# Shaping a nanobody against GroES

The starting design is a 121-residue nanobody that sits across strands and loops of the bacterial co-chaperonin GroES.

Target: MIEKIVPLSDRVLLKPIEADKITASGIILPDSVNKERPSLYEVVAVGPGKIDKNGNFVAIELQKGDRVISGQYSGDDVKVDDMTYKIVAYEYILAKISQ

Starting nanobody: QVQLVESGGGLVQAGGSLRLSCAASGFTGGLLVNRWYRQAPGKEREWVAAIMPYGGITYYADSVKGRFTISRDNAKNTVYLQMNSLKPEDTAVYYCNVLQVPTPRNRKDYWGQGTQVTVSA

Numbering is sequential along each chain, with no antibody scheme. Residues belong to the binder unless labelled as the target's.

Val33, Leu99 and Val101 gather around target Phe57, while Trp47, Ala50 and Tyr59 meet target Ile51. Met52 spans both. Arg35 hydrogen-bonds to the backbone of target Gly55, and Arg105 forms a salt bridge with target Glu61. All structures and outcomes here are computed, with no experimental confirmation.

## Leu99Arg and Arg105Gln

Q: Leu99 rests against target Phe57, and Arg105 pairs with target Glu61. What's the likely effect of these mutations?

A: Likely a loss in binding, so the starting design remains the current lead. Arg99 still meets target Phe57, but Gln105 disengages. Arg107 takes over the salt bridge, apparently without compensating fully.

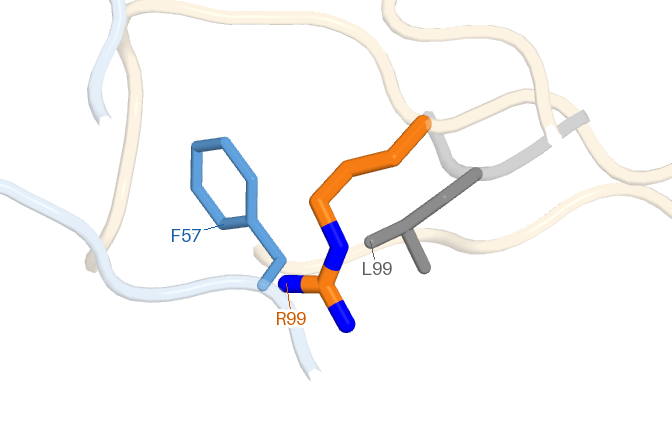
Leu99Arg beside target Phe57, with the old side chain gray, the new one orange and the target blue. The close-ups each come from a single predicted structure, whose polar contacts are dashed; the description keeps to bonds found in a majority of the models.

## Gly55Asp and Arg107Gln

Q: Gly55 grazes target Leu8, while Arg107 contacts target Phe57 and hydrogen-bonds to its backbone. Do these mutations compromise binding?

A: No, an improvement is predicted, and both carry forward. Asp55 hydrogen-bonds to the backbone of target Ser9 and meets target Pro48, while Gln107 only brushes target Phe57. The carboxylate's new bond plausibly outweighs the one surrendered.

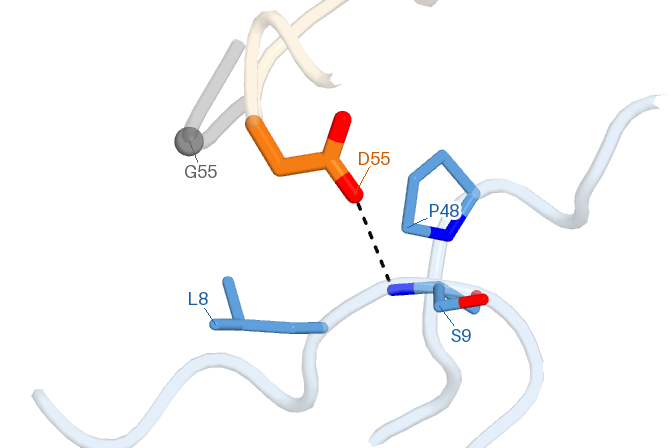
Gly55Asp beside target Leu8, Ser9 and Pro48.

## Tyr54Ser, Ile57Met, Tyr59Ala and Pro104Ser

Q: Tyr54 skims target Pro48, Ile57 meets target Ser9, Tyr59 covers target Lys50 and Ile51, and Pro104 touches target Ala59 and Glu61. Is this design worse at binding than the current lead?

A: Yes, it is predicted to be worse. Ala59 keeps only target Ile51, which Trp47 loses. Ser54 and Met57 make glancing contacts, and Ser104 disengages. Reduced nonpolar coverage may be responsible.

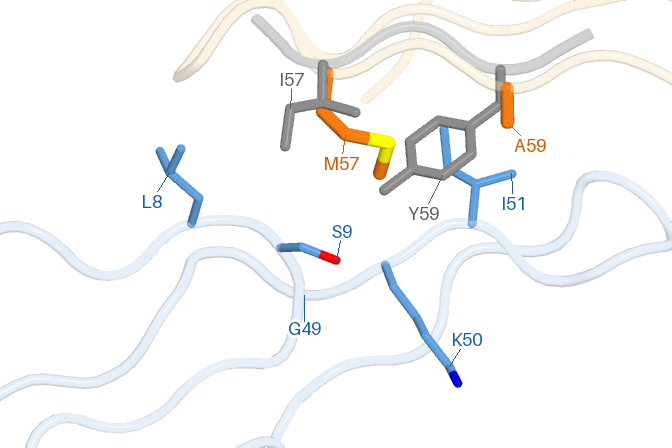
Tyr59Ala and Ile57Met near target Ser9, Lys50 and Ile51.

## Leu31Met and Tyr54Gln

Q: Leu31 lies against target Phe57, and Tyr54 skims target Pro48. Does binding rise after these mutations?

A: Yes, predicted binding rises, and this becomes the current lead. Met31 reaches target Pro48 and Phe57, and Gln54 settles against that proline. Flexible side chains may follow this surface more closely.

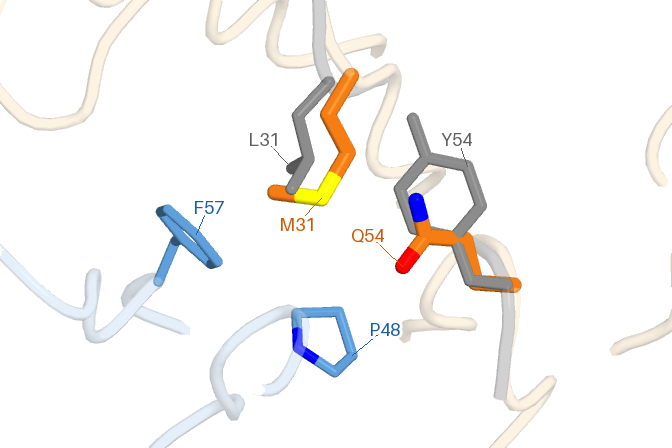
Leu31Met and Tyr54Gln beside target Pro48 and Phe57.

## Thr28Pro, Val33Ile, Gln54Gly and Asp55Gly

Q: Thr28 has no lasting contact, Val33 meets target Phe57, Gln54 touches target Pro48, and Asp55 bonds to target Ser9. What do these mutations do to binding?

A: They weaken predicted binding. Ile33 keeps target Phe57 and Pro28 stays uninvolved, but both glycines disengage. Stripping those two CDR2 side chains is the likeliest cost.

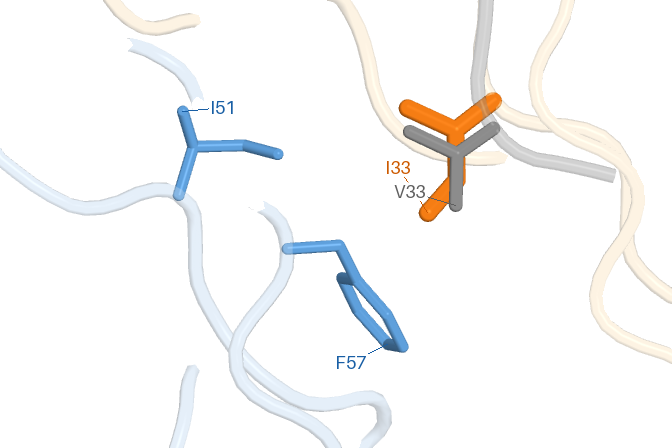
Val33Ile beside target Ile51 and Phe57.

## Ala50Val, Tyr59Val, Val101Gly and Pro104Gln

Q: Ala50 and Tyr59 share target Ile51, Val101 meets target Phe57, and Pro104 touches target Ile60 and Glu61. If made, would this design lose grip?

A: Yes, its grip is expected to loosen greatly. It cannot be placed reliably on GroES, perhaps because both hydrophobic clusters are disturbed together.

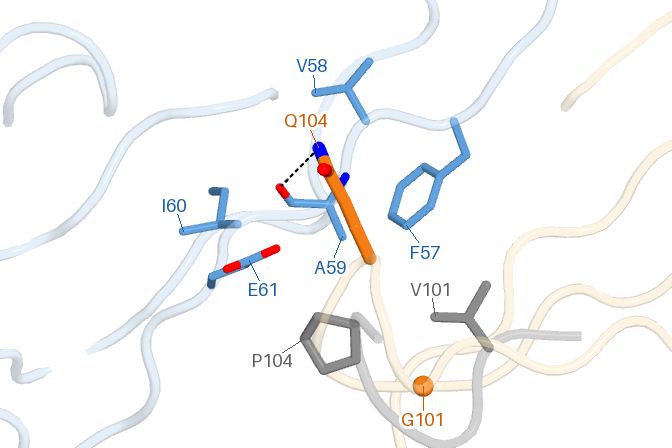
Pro104Gln and Val101Gly along target Phe57 through Glu61.

## Arg35Trp, Pro53Ala, Asp55Phe and Leu99Tyr

Q: Arg35 and Asp55 bond to the target backbone, Leu99 meets target Phe57, and Pro53 has no stable partner. What's the likely effect of replacing them?

A: Likely a large loss in binding, with no dependable modelled arrangement. Three added aromatic side chains may crowd the interface while removing two hydrogen bonds.

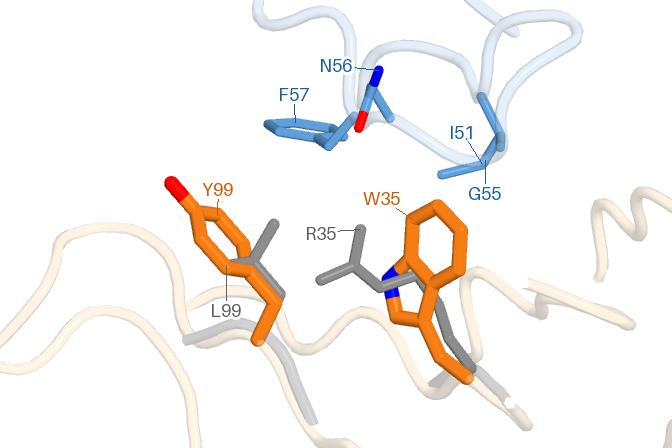
Arg35Trp and Leu99Tyr, overlaid on the earlier design's pose, near target Gly55 and Phe57.

## Met31Phe, Gln54Tyr, Asp55Gly and Ile57Ser

Q: Met31 touches target Pro48 and Phe57, Gln54 shares that proline, and Asp55 and Ile57 engage target Ser9. Do these mutations compromise binding?

A: Yes, predicted binding suffers. Phe31 keeps both partners and Tyr54 adds target Val6, but Gly55 loses the hydrogen bond and Ser57 only grazes target Ser9. Extra aromatic surface seemingly cannot replace the hold on that loop.

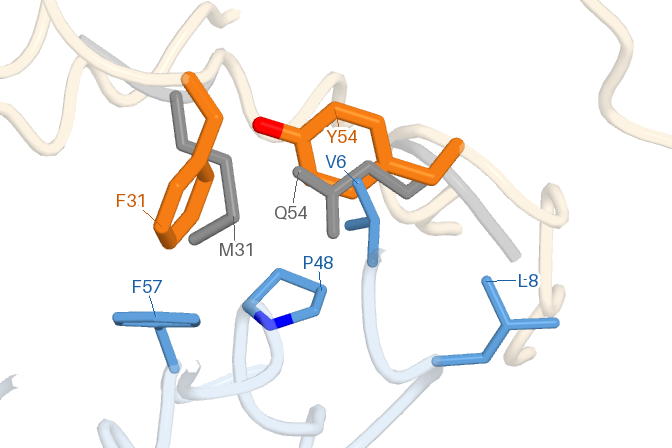
Met31Phe and Gln54Tyr near target Val6, Pro48 and Phe57, with the old binder overlaid on the new pose.

## Arg35Gln and Met52Phe

Q: Arg35 bonds to target Gly55, and Met52 spans target Pro48, Gly49, Ile51 and Phe57. Is this design worse at binding than the current lead?

A: Yes, it is predicted to be far worse, and its placement is uncertain. Glutamine may fall short of the backbone, and a rigid ring may fit poorly where methionine bends.

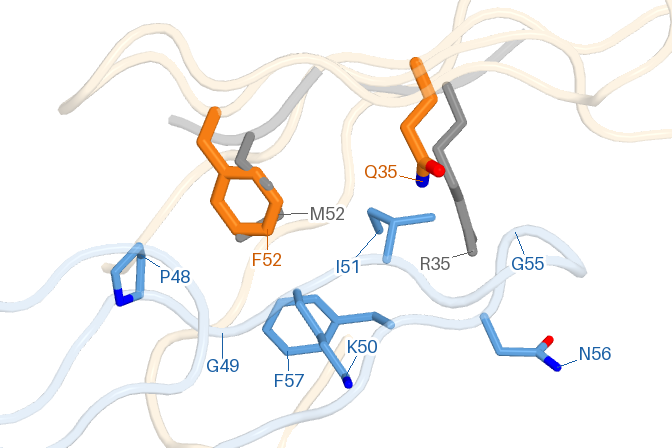
Met52Phe and Arg35Gln near target Pro48, Ile51, Gly55 and Phe57.

## Tyr59Leu and Leu99Ile

Q: Tyr59 covers target Lys50 and Ile51, and Leu99 meets target Phe57. Does binding rise after these mutations?

A: No, predicted binding falls sharply. Ile99 keeps its partner, but Leu59 loses target Lys50. Met31 and Met52 also leave target Phe57, and Asp55 loses its hydrogen bond, suggesting that modest shape changes can unsettle the wider interface.

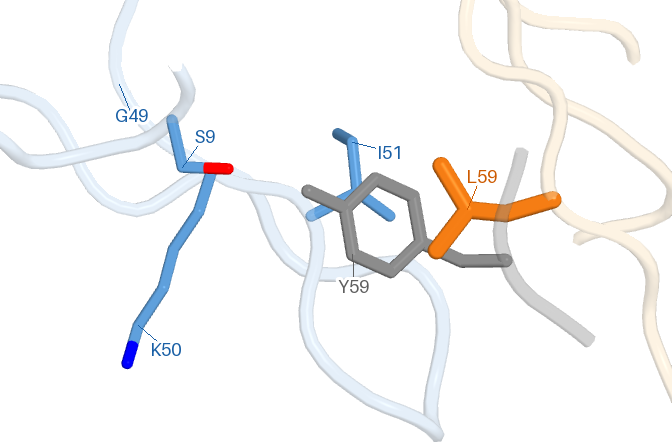
Tyr59Leu beside target Lys50 and Ile51.

## Leu32Pro, Val33Ile, Asn34Pro and Thr103Ser

Q: Of these residues, only Val33 has a lasting contact, with target Phe57. What do the mutations do to binding?

A: They strengthen predicted binding, and all four join the current lead. Ile33 keeps target Phe57 while the other three remain uninvolved. Pro104 gains target Ala59, and Met31 loses target Phe57. These contacts do not clearly explain the gain, though the prolines might stiffen CDR1 in a useful shape.

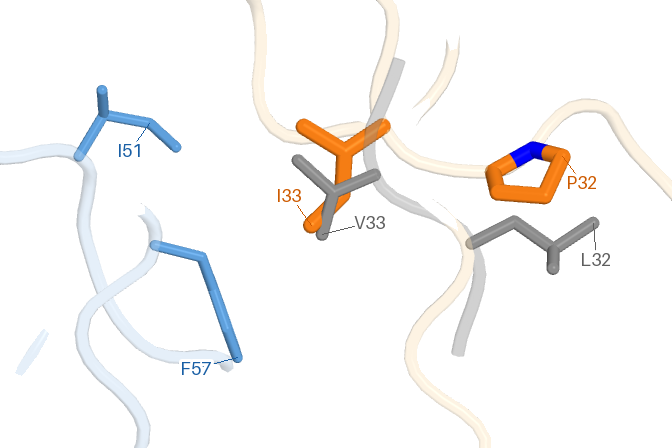
Val33Ile and Leu32Pro with target Ile51 and Phe57.

## Met52Phe and Arg105Ile

Q: Met52 spans target Pro48, Ile51 and Phe57, and Arg105 pairs with target Glu61. If made, would this design lose grip?

A: Yes, a much looser grip is predicted. Phe52 adds target Gly49 and Lys50, but Ile105 disengages and Pro104 loses its partners. Broader contact in CDR2 apparently cannot offset losing the salt bridge and its neighbors.

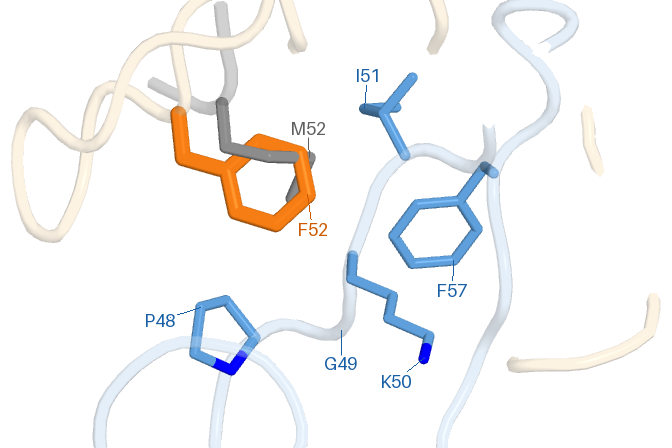
Met52Phe beside target Pro48 through Ile51 and Phe57.

## Arg35Leu and Leu99Trp

Q: Arg35 bonds to target Gly55, and Leu99 rests against target Phe57. What's the likely effect of these mutations?

A: Likely a large loss in binding. No trustworthy arrangement emerges, but leucine's side chain cannot donate a hydrogen bond, and tryptophan may be too bulky here.

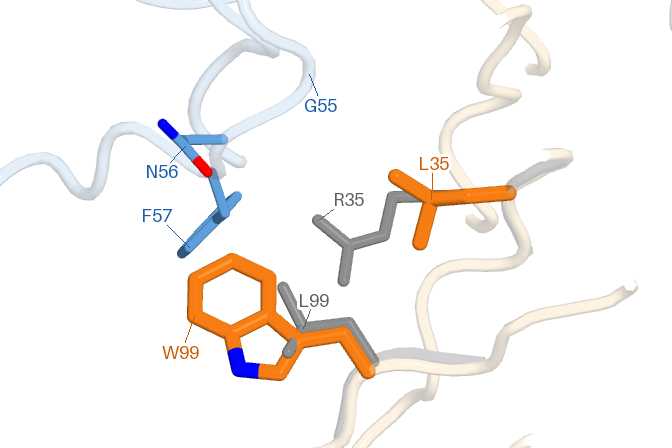
Leu99Trp and Arg35Leu, overlaid on the earlier design's pose, near target Gly55, Asn56 and Phe57.

## Arg35Leu and Asp55Glu

Q: Arg35 and Asp55 bond to the backbone of target Gly55 and Ser9, respectively. Do these mutations compromise binding?

A: Yes, severely, according to the prediction. Leu35 only brushes target Gly55, and Glu55 lies against target Leu8. Both bonds vanish, and Met52 loses target Ile51 and Phe57. Glutamate keeps aspartate's charge, so that bond probably depends on side-chain length.

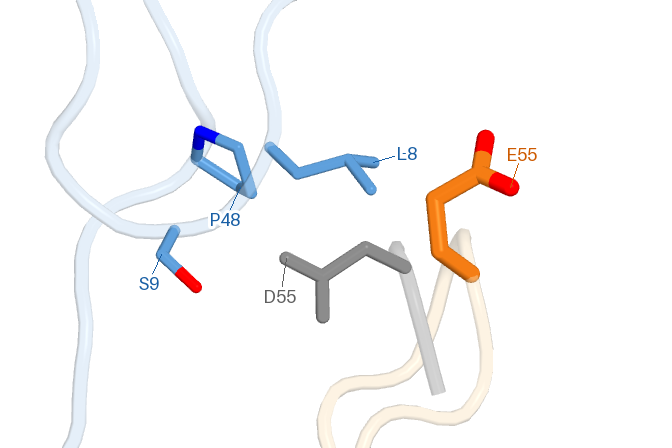
Asp55Glu beside target Leu8, Ser9 and Pro48.

## Gln54Tyr and Asp55Gly

Q: Both residues touch target Pro48, and Asp55 bonds to target Ser9. Is this design worse at binding than the current lead?

A: Yes, it is predicted to be far worse. With these starting residues restored, Tyr54 shifts to target Val6, Gly55 merely grazes target Leu8, and Met52 leaves target Phe57. The missing hydrogen bond is again a plausible cause.

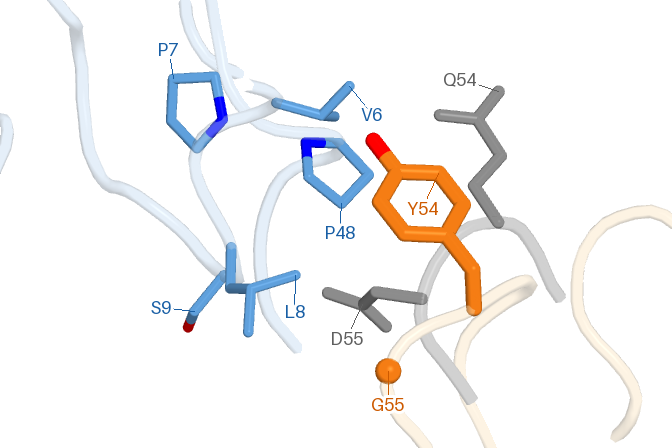
Gln54Tyr and Asp55Gly near target Val6, Leu8, Ser9 and Pro48.

## Ala50Gly, Tyr59Arg, Pro104Ala and Arg105Tyr

Q: Ala50 and Tyr59 share target Ile51, while Pro104 and Arg105 engage target Glu61. Does binding rise after these mutations?

A: No, predicted binding falls. Arg59 hydrogen-bonds to the backbone of target Ile51 and reaches target Asp52 and Lys53, but the other three retain only faint contacts. Those losses, including the salt bridge, probably outweigh the new bond.

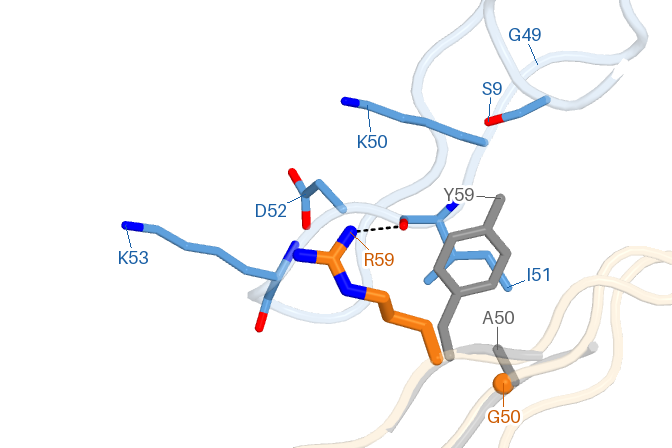
Tyr59Arg and Ala50Gly along target Gly49 through Lys53.

## Tyr59Phe and Leu99Ala

Q: Tyr59 covers target Lys50 and Ile51, and Leu99 meets target Phe57. What does trimming them do to binding?

A: It greatly weakens predicted binding and leaves the placement unresolved. Alanine may open a gap beside target Phe57, though the missing tyrosine hydroxyl could also matter.

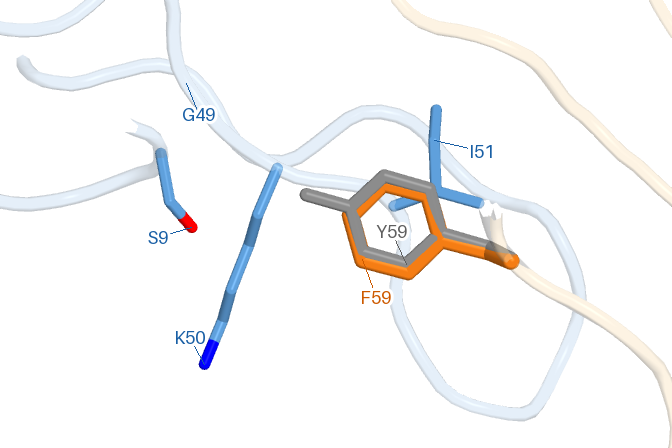
Tyr59Phe, overlaid on the earlier design's pose, beside target Lys50 and Ile51.

## Ala50Thr, Gln54Tyr, Asp55Tyr and Tyr59Arg

Q: Ala50 and Tyr59 meet target Ile51, Gln54 touches target Pro48, and Asp55 bonds to target Ser9. If made, would this design lose grip?

A: Yes, its grip is expected to loosen greatly. The model is too uncertain to assign contacts, but added bulk in CDR2 and the loss of aspartate may both contribute.

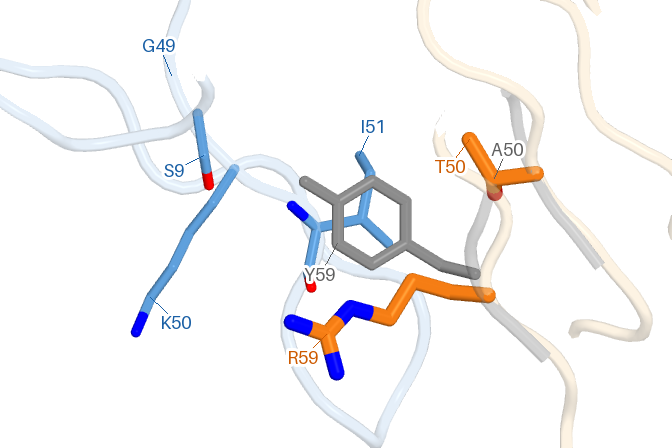
Tyr59Arg and Ala50Thr near target Lys50 and Ile51.

## Tyr59Ile and Arg105Gly

Q: Tyr59 covers target Lys50 and Ile51, and Arg105 pairs with target Glu61. What's the likely effect of these mutations?

A: Likely a large loss in binding. Ile59 keeps only target Ile51, Gly105 disengages, and Trp47, Asp55 and Ile57 also shed contacts. Removing both the ring and the charge may loosen separate parts of the interface at once.

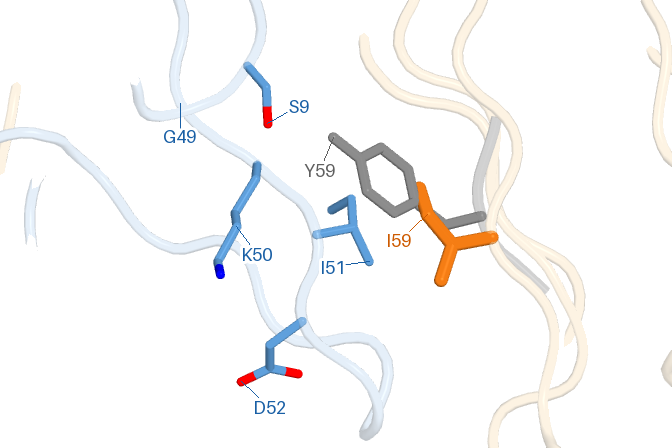
Tyr59Ile beside target Lys50, Ile51 and Asp52.

## What GroES wants from a binder

The best design overall carries Leu31Met, Leu32Pro, Val33Ile, Asn34Pro, Tyr54Gln, Gly55Asp, Thr103Ser and Arg107Gln. It is predicted to bind far better than the start, with moderate confidence in the modelled interface.

Final nanobody: QVQLVESGGGLVQAGGSLRLSCAASGFTGGMPIPRWYRQAPGKEREWVAAIMPQDGITYYADSVKGRFTISRDNAKNTVYLQMNSLKPEDTAVYYCNVLQVPSPRNQKDYWGQGTQVTVSA

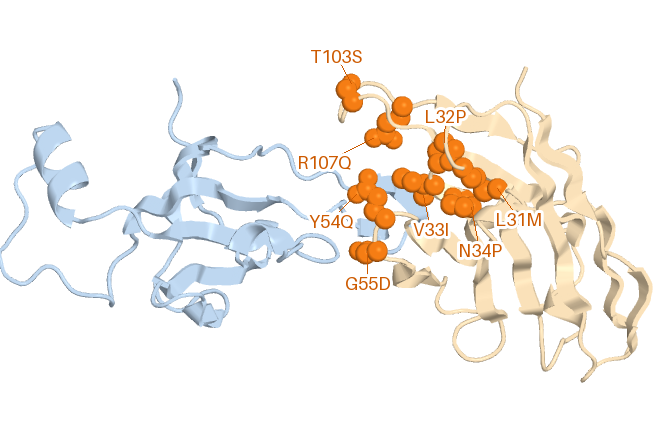
The final complex, with GroES pale blue, the nanobody pale orange and side chains that differ from the start as orange spheres.

The predictions favor a closely fitted hydrophobic center: medium-sized aliphatic side chains at 33, 99 and 101 around target Phe57, small Ala50 and aromatic Trp47 and Tyr59 around target Ile51, and flexible Met52 between them. Gln54 and Pro104 extend the contact to either side, and the CDR1 prolines may support it indirectly.

Around that center, they favor polar side chains of suitable reach: Arg35 for the backbone of target Gly55, short Asp55 for the backbone of target Ser9, and positive Arg105 for target Glu61.

Because the mutations come in groups, each position's role remains an inference. Even so, the predictions argue against giving up these polar anchors, replacing Tyr59, reshaping Leu99 or adding aromatic bulk merely to touch more of the target.